# Covering an arginine-rich face of an RNA-binding protein

The target is an RNA-binding protein from Pseudomonadota, and the sequence used here may be only one of its domains. The binder covers a face built from strands and the loops between them. Much of it is positively charged, with R25, R30, R41, R42, R60 and R124 all nearby. Between the charges lie greasy and aromatic patches: V24 and F61 on one side, V40, A96, Y98 and W103 on another. E100 is a rare acidic spot.

The binder is a 64-residue miniprotein: one helix, a long loop and three strands. Both the structures and the binding outcomes described here are computed estimates; nobody has measured them.

Target sequence: MSADPARLANRSIKESSIKALSIVRPSGSRIAAGEKILEVRRWPAGLAPSEDLLIVENGRFLHAEGDEDADGIAVAIVRVKAVRPFVHADVQAACASYFEEGWLAWELSDVRPLDGAMPVRAARGIYEVDFAWDV

Starting binder sequence: QITLDEFWEYAGDFVLIDDDDLKIDLYKEDIEVDGEPKVLIIVVMTDDDGNTTTHTRIVPPLNQ

Computed backbone of the complex, before any changes:
């Protein structure tokens, strides 16, 4: 039996750290579907437009410092091409049911949906996860 | 106070703007509109300074 890990996988697998953002359902699935083209937060993403961002969808809010949710699901990989003020005209593109002044719209691009079968922990802010995908 | 799963049963098309730095509390209240029973869904967002913002929607009861 060969010790070559690539042979055992019968394909090329890249394991790498990727930055991730958790979002409560159904917003992550709407990003994956191309329906939600703006993410809305009170803080800037801090990502270059060429950086991949993993979207992790989970089922509860993570307000306390250190909160995590082991039941997150990776739903898409995106990029954030721009961050700008969230304005009332953006409500539909953000798939939001209301508007609040003073938030930021993150313009999403290069949306690559995932199968939704890959569990990934959800955590606060932008965090790093080890994520394996086909190259 | 209701859970996020319970919220979605009443108002599944009501999409929240989520932010880690806000405490988000979800409530429902049985009300009457023009003599018909309805449910008031309430979203309360509280920042670190204690300032609150509230969003509401009136929805049908689950049994009707």
């Amino acid at each position: 039996m060969s010790a070559d890990p690539a042979r055992l996988a019968n394909r090329s697998i890249k394991e790498s750290s990727i930055k991730a953002l958790s979002i409560v359902r159904p917003s992550g699935s709407r990003i994956a579907a191309g329906e939600k083209i703006l993410e809305v937060r009170r803080w800037p993403a801090g990502l270059a437009p060429s950086e991949d961002l993993l979207i992790v969808e989970n089922g509860r809010f993570l307000h306390a410092e250190g909160d995590e949710d082991a039941d997150g699901i990776a739903v898409a990989i995106v990029r954030v091409k721009a961050v700008r003020p969230f304005v009332h005209a953006d409500v539909q593109a953000a798939c939001a049911s209301y508007f609040e002044e003073g938030w930021l719209a993150w313009e999403l691009s290069d949306v690559r949906p995932l199968d939704g079968a890959m569990p990934v922990r959800a955590a606060r802010g932008i965090y790093e996860v080890d994520f394996a995908w086909d190259v | 106070q209701i859970t996020l799963d319970e919220f979605w049963e009443y108002a599944g098309d009501f999409v929240l703007i989520d932010d880690d730095d806000l405490k988000i509390d979800l409530y429902k209240e049985d009300i009457e509109v023009d003599g018909e029973p309805k449910v008031l869904i309430i979203v309360v967002m509280t920042d670190d300074d204690g300032n609150t913002t509230t969003h509401t929607r009136i929805v049908p009861p689950l049994n009707q």

In the starting model, the binder's loop from D13 to L22 makes most of the contacts. Its aspartates sit among the target's arginines, while I17 reaches the greasy patch around Y98 and W103. Helix residues L4, D5 and W8 touch the V24 to F61 side, and strand residues M45, T53 and H55 lie near Y98 and E100. The start is the first "current lead", and each step below is compared with the lead at that moment.

## The loop between R42 and W103

For D19S/R57H, predicted binding to the target was steady, so the current lead stayed. D19, in the binder's loop, had bonded to the backbone of the target's R42 and to W43, and lay against R42 and W103. S19 kept all of those contacts. R57, on the third strand, had only grazed S97, and H57 lost even that. Serine is small and polar like aspartate, which probably explains why so little changed.

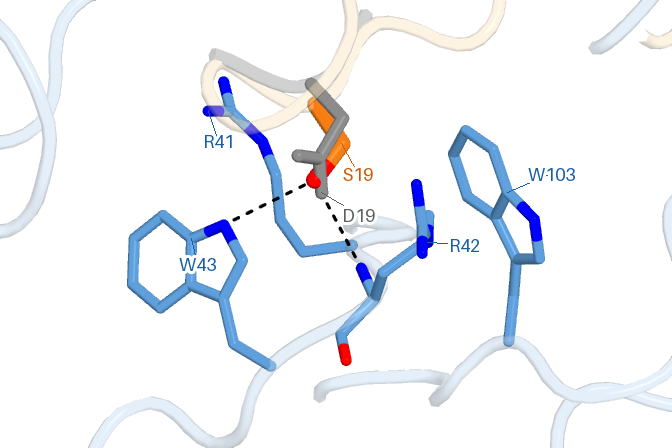
Close-up of D19S with the target's R41, R42, W43 and W103; the old side chain is gray, the new one orange and the target blue. Throughout, dashed lines are the polar contacts of just the one model drawn; only those that persist from model to model count as bonds in the text.

The binder was changed next by I17Y/M45W, and what followed for predicted binding was impairment. The lead was kept. I17 sits in the loop, where it had nestled among V40, F86, A96, Y98 and W103 of the target. M45, on the second strand, had touched Y98. With both aromatics in place, the model could not settle the binder reliably on the target, so there are no new contacts to read. Tyrosine's extra bulk and polar hydroxyl may suit that greasy site poorly.

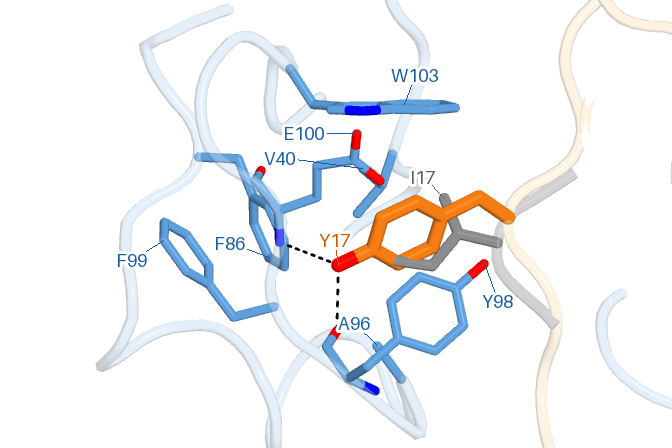
Close-up of I17Y with the target's V40, F86, A96, Y98, F99, E100 and W103.

Adding I17L/D20G to the binder should make binding no different, according to the prediction, and the lead stood. L17 still touched V40, Y98 and W103 and kept its backbone hydrogen bond to Y98, though it lost F86 and A96. At loop position 20, the aspartate's salt bridge with the target's R41 disappeared, leaving G20 with a backbone hydrogen bond to R124. Leucine is as greasy as isoleucine and similar in size, a likely reason the site tolerated it.

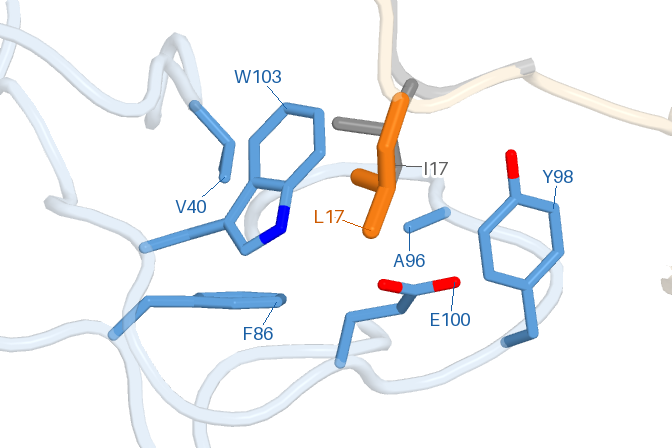
Close-up of I17L with the target's V40, F86, A96, Y98, E100 and W103.

## Beside S97 and Y98

V15R/M45F came next, and its predicted affinity flag read flat. The lead did not change. V15, in the loop, had lain against C95 and A96 while its backbone bonded to S97. R15 kept those contacts and also reached S97 and R30. F45 still touched Y98, as M45 had. Any benefit from R15's wider reach may have been offset by repulsion, since both it and the target's R30 are positively charged.

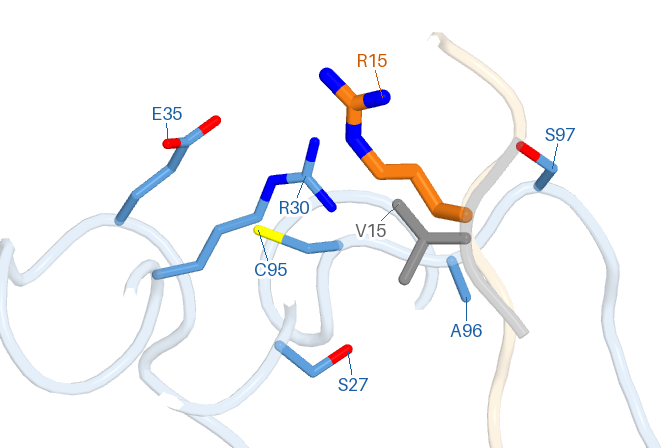
Close-up of V15R with the target's S27, R30, E35, C95, A96 and S97.

Carrying M45P/H55F, the binder was, in relation to the current lead, impaired in predicted binding, and the substitutions were dropped. M45 had touched Y98 from the second strand. H55, on the third, had lain against Y98 and E100 and hydrogen-bonded to E100. The model gave no reliable placement for the changed binder, so the new contacts are unknown. Proline often disrupts strands, and phenylalanine cannot replace histidine's side-chain hydrogen bond; either could have contributed.

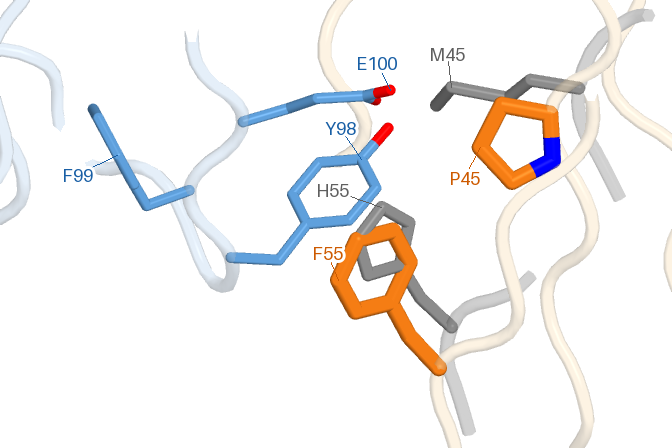
Close-up of H55F and M45P with the target's Y98, F99 and E100.

For D19W/H55R, predicted binding to the target was lower, and the lead remained. D19 had been bonding to W43 and the backbone of R42, and H55 to E100. Once again the binder's position could not be predicted with confidence, so the contacts cannot say which substitution did the harm. One plausible factor is that tryptophan is far bulkier than aspartate and lacks the negative charge that suits a neighborhood of arginines.

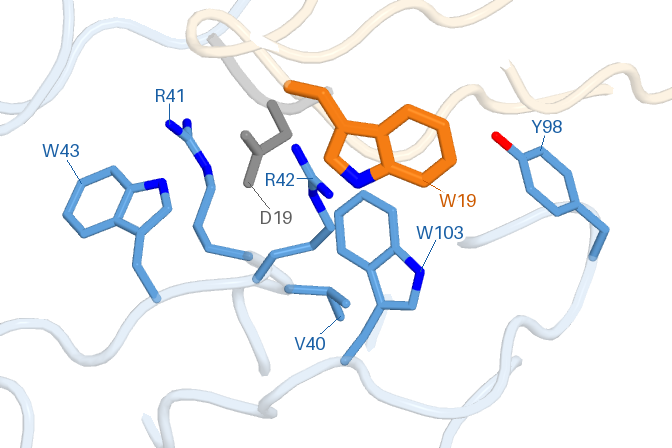
Close-up of D19W with the target's V40, R41, R42, W43, Y98 and W103.

The binder was then changed by F14Q/L22R. What followed for predicted binding was no net effect, and the lead held. F14, in the loop, had lain against S97 and Y98; Q14 made only glancing contact with P26, C95 and S97. L22, at the loop's end, had rested on R42 and W103. R22 instead formed a salt bridge with E100, but sat near the like-charged R42. The new salt bridge may have compensated for the lost greasy contacts.

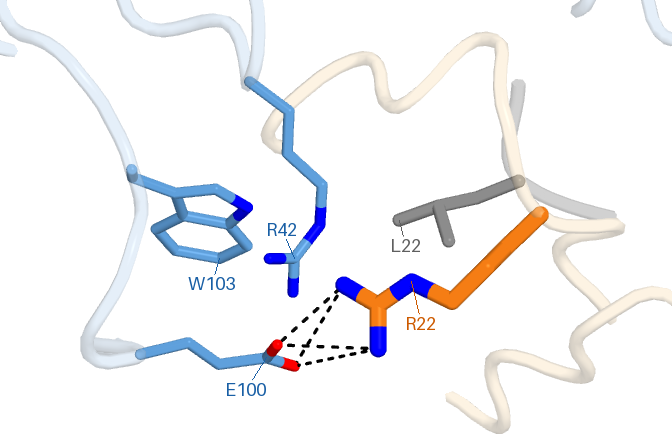
Close-up of L22R with the target's R42, E100 and W103.

Adding L4Q/V15A to the binder should make binding no different, the model suggested, so the lead was unchanged. L4, in the helix, had lain against V24, G59 and F61. Q4 stayed close to F61, touched R60 and bonded to the backbone of G59 and F61. A15 gave up contact with C95 but kept A96 and the backbone bonds to S97. Glutamine's polar contacts may have made up for the greasy ones it lost.

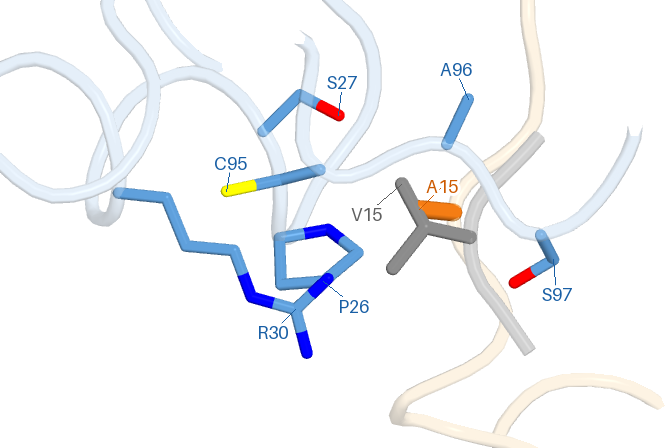
Close-up of V15A with the target's P26, S27, R30, C95, A96 and S97.

## R30 and its neighbors

With V15N/I24T, the predicted affinity flag was up, and this version became the current lead. N15 kept V15's contacts with C95 and A96 and its backbone bonds to S97, and added a hydrogen bond to the target's R30. On the first strand, T24 still touched F61, as I24 had. The bond to R30 is a reasonable explanation for the gain, since asparagine is polar without adding positive charge. The two substitutions were not tested apart, however.

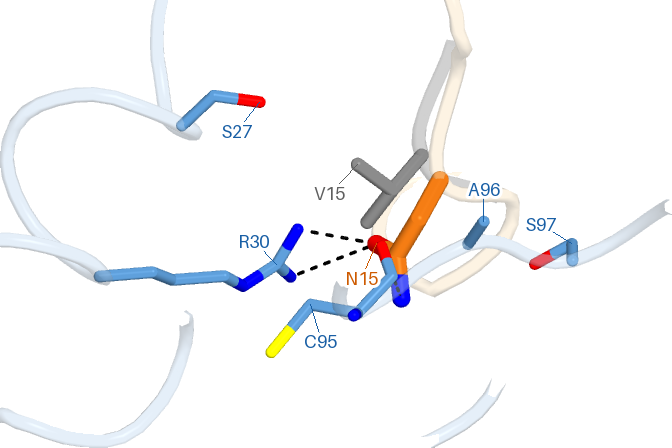
Close-up of V15N with the target's S27, R30, C95, A96 and S97.

Carrying N15Y/D20Y, the binder was, in relation to the current lead, severely impaired in predicted binding, and the lead was retained. Y15 kept the bond to R30 and the backbone bonds to S97, and even gained contact with P26 and R30. Y20 touched W43, R124 and G125, but lost D20's backbone bonds to H63 and R124. The contact list does not account for so large a drop. Two bulky rings in place of small polar side chains may simply fit badly.

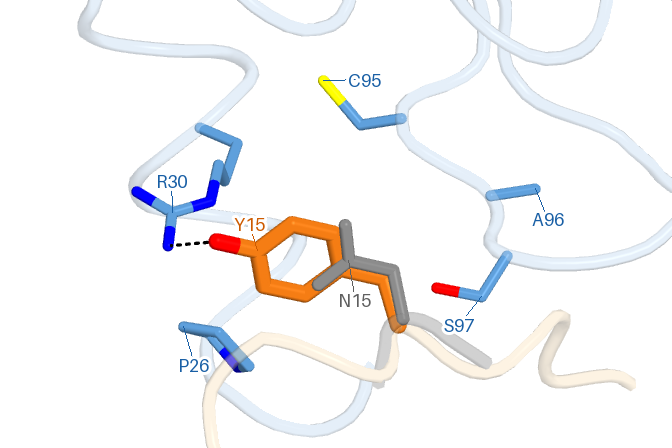
Close-up of N15Y with the target's P26, R30, C95, A96 and S97.

For D21S/I41V, predicted binding to the target was higher, and the lead moved to this version. D21, in the loop, had been only grazing W43, H63 and R124 in the previous lead. S21 formed a hydrogen bond to R42. On the second strand, neither I41 nor V41 had steady contact with the target. The new bond may have helped, although a less direct effect of I41V cannot be excluded.

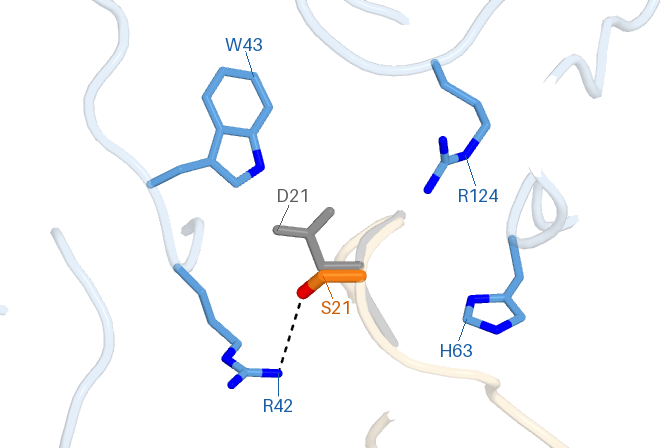
Close-up of D21S with the target's R42, W43, H63 and R124.

## From the helix at R25 to the strand at E100

The binder was changed by W8N/T53S, and what followed for predicted binding was enhancement. The pair was carried forward as the new lead. W8, in the helix, had lain against P26; N8 bonded to the backbone of R25 instead. On the third strand, S53 kept T53's hydrogen bond to E100 but not its broader contact. Elsewhere, D20 gained a salt bridge with R124. That pairing of opposite charges may have contributed, but credit cannot be divided between the two substitutions.

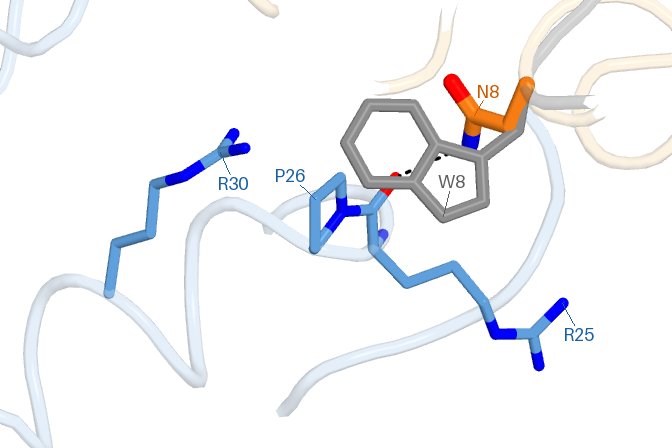
Close-up of W8N with the target's R25, P26 and R30.

Adding N8L/D48S to the binder should make binding no different, by the same kind of estimate, and the lead stayed put. L8 exchanged the bond to R25's backbone for greasy contact with R25 and P26. D48, in a loop, had only brushed H63, and S48 did not touch the target steadily. The salt bridge between D20 and R124 also vanished. The helix position may therefore accept either a polar or a greasy contact.

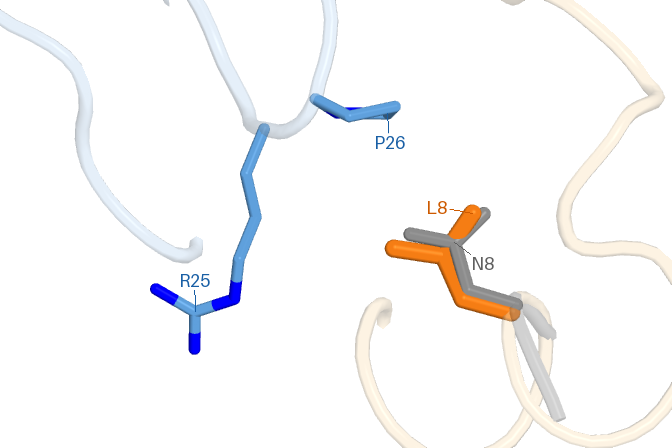
Close-up of N8L with the target's R25 and P26.

## D20, F61 and H63

D20M/H55Q followed, with the predicted affinity flag down, and it was not carried forward. M20 touched W43, R124 and G125 but lost D20's salt bridge with R124 and its hydrogen bonds to H63, R124 and G125. Q55 still lay against Y98, but no longer touched or bonded to E100. Losing these polar contacts probably hurt, though the pair leaves open which position mattered more.

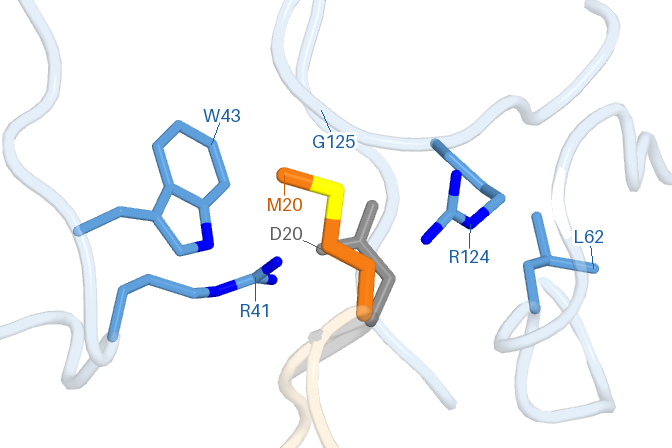
Close-up of D20M with the target's R41, W43, L62, R124 and G125.

Carrying L16K/L26R, the binder was, in relation to the current lead, greatly impaired in predicted binding, so the lead stood. L16 in the loop and L26 on the first strand had both rested on the target's F61. The model could no longer place the binder reliably, leaving no new contacts to compare. Exchanging two greasy side chains for positively charged ones probably weakened the fit to F61, on a face already rich in positive charge.

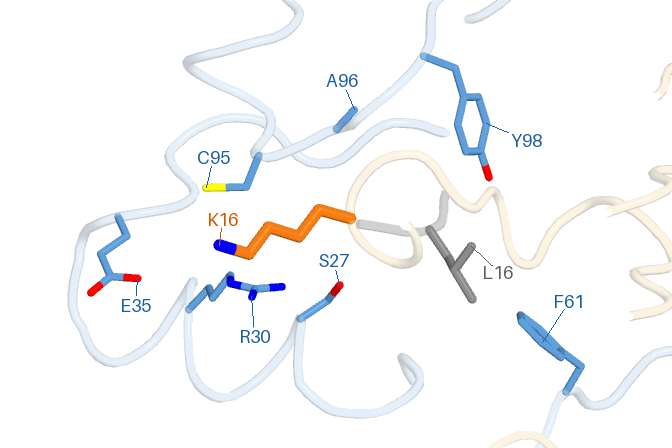
Close-up of L16K, laid onto the earlier design's pose, with the target's S27, R30, E35, F61, C95, A96 and Y98.

For K23E/M45L, predicted binding to the target was higher, and this version took over as the current lead. On the first strand, E23 lay against H63 just as K23 had. On the second, L45 kept M45's contact with W103 but lost Y98. D20 gained a bond to W43 and lost its salt bridge with R124. Replacing a positive charge with a negative one may suit this arginine-rich face, but M45L could also have played a part.

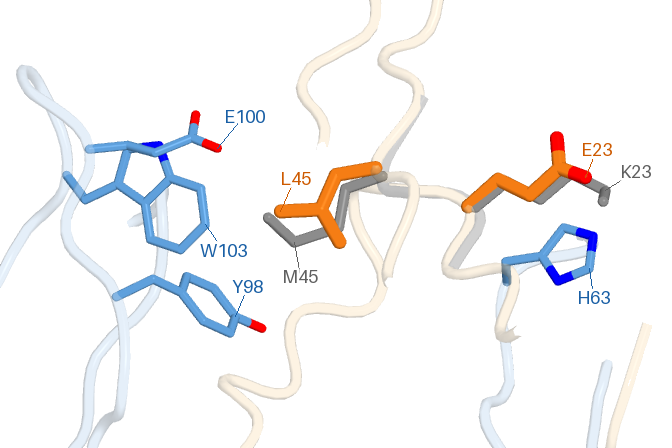
Close-up of M45L and K23E with the target's H63, Y98, E100 and W103.

## I17, D20 and the first strand

The binder was changed by I17A/D20E, and what followed for predicted binding was impairment. The lead was kept. A17 retained its backbone bond to Y98 and contact with Y98 and W103, but no longer reached V40 or A96. E20 kept D20's hydrogen bonds and added a salt bridge with R41. The smaller greasy side chain at 17 is a likely weakness, one that E20's extra contact evidently did not offset.

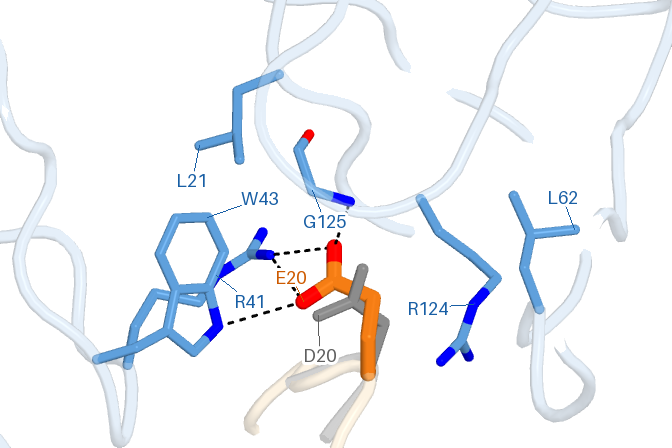
Close-up of D20E with the target's L21, R41, W43, L62, R124 and G125.

Adding D25E/K28A to the binder should make binding no different, again as a prediction, and the lead was unchanged. Both positions are on the first strand, and neither had steady contact with the target before or after. L16 lost its contact with F61, without a clear predicted penalty. The absence of direct contact at either position fits the flat result.

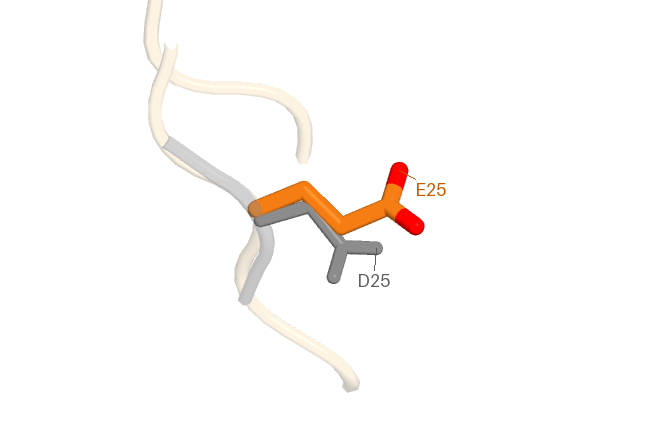
Close-up of D25E, with no target residue close enough to be drawn.

The best design overall was therefore the version carrying K23E/M45L on top of the earlier gains. Compared with the start, it has W8N, V15N, D21S, K23E, I24T, I41V, M45L and T53S, and its predicted binding is far better.

Final binder sequence: QITLDEFNEYAGDFNLIDDDSLETDLYKEDIEVDGEPKVLVIVVLTDDDGNTSTHTRIVPPLNQ

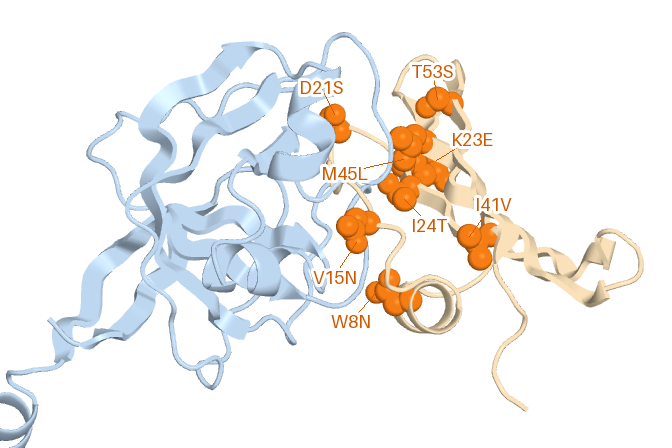
The whole final complex, with the target pale blue, the binder pale orange and the side chains that differ from the start shown as orange spheres.

## What this target wants from a binder

The predictions favor a binder loop that combines greasy anchors with small polar or acidic side chains. Every step changed two positions, so these lessons describe patterns, not isolated effects.

Position 17 faces V40, A96, Y98 and W103, and favors a mid-sized greasy side chain. Isoleucine served well and leucine was tolerated, while tyrosine and alanine appeared in weaker designs. L16 and L26 are best kept greasy near F61, since changing both to positive residues was very costly in the model.

Position 15 favors asparagine, which can bond to R30. Alanine and arginine were neutral in their pairs, and tyrosine appeared in a much weaker one. At position 20, aspartate is the safest choice among the arginines. Glycine was tolerated, but tyrosine, methionine and glutamate all came with losses, so negative charge alone is not enough. At 19, aspartate or serine looks preferable to tryptophan.

H55 is worth keeping for its contacts with Y98 and E100: phenylalanine, arginine and glutamine each appeared in a weaker design. Position 45 favors leucine, with methionine and phenylalanine workable, and proline and tryptophan best avoided. Asparagine at 8, serine at 21 and 53, and glutamate at 23 all arrived with predicted gains, though their separate contributions remain unknown. Positions with little or no target contact, such as 25, 28 and 48, offer less obvious room for improvement.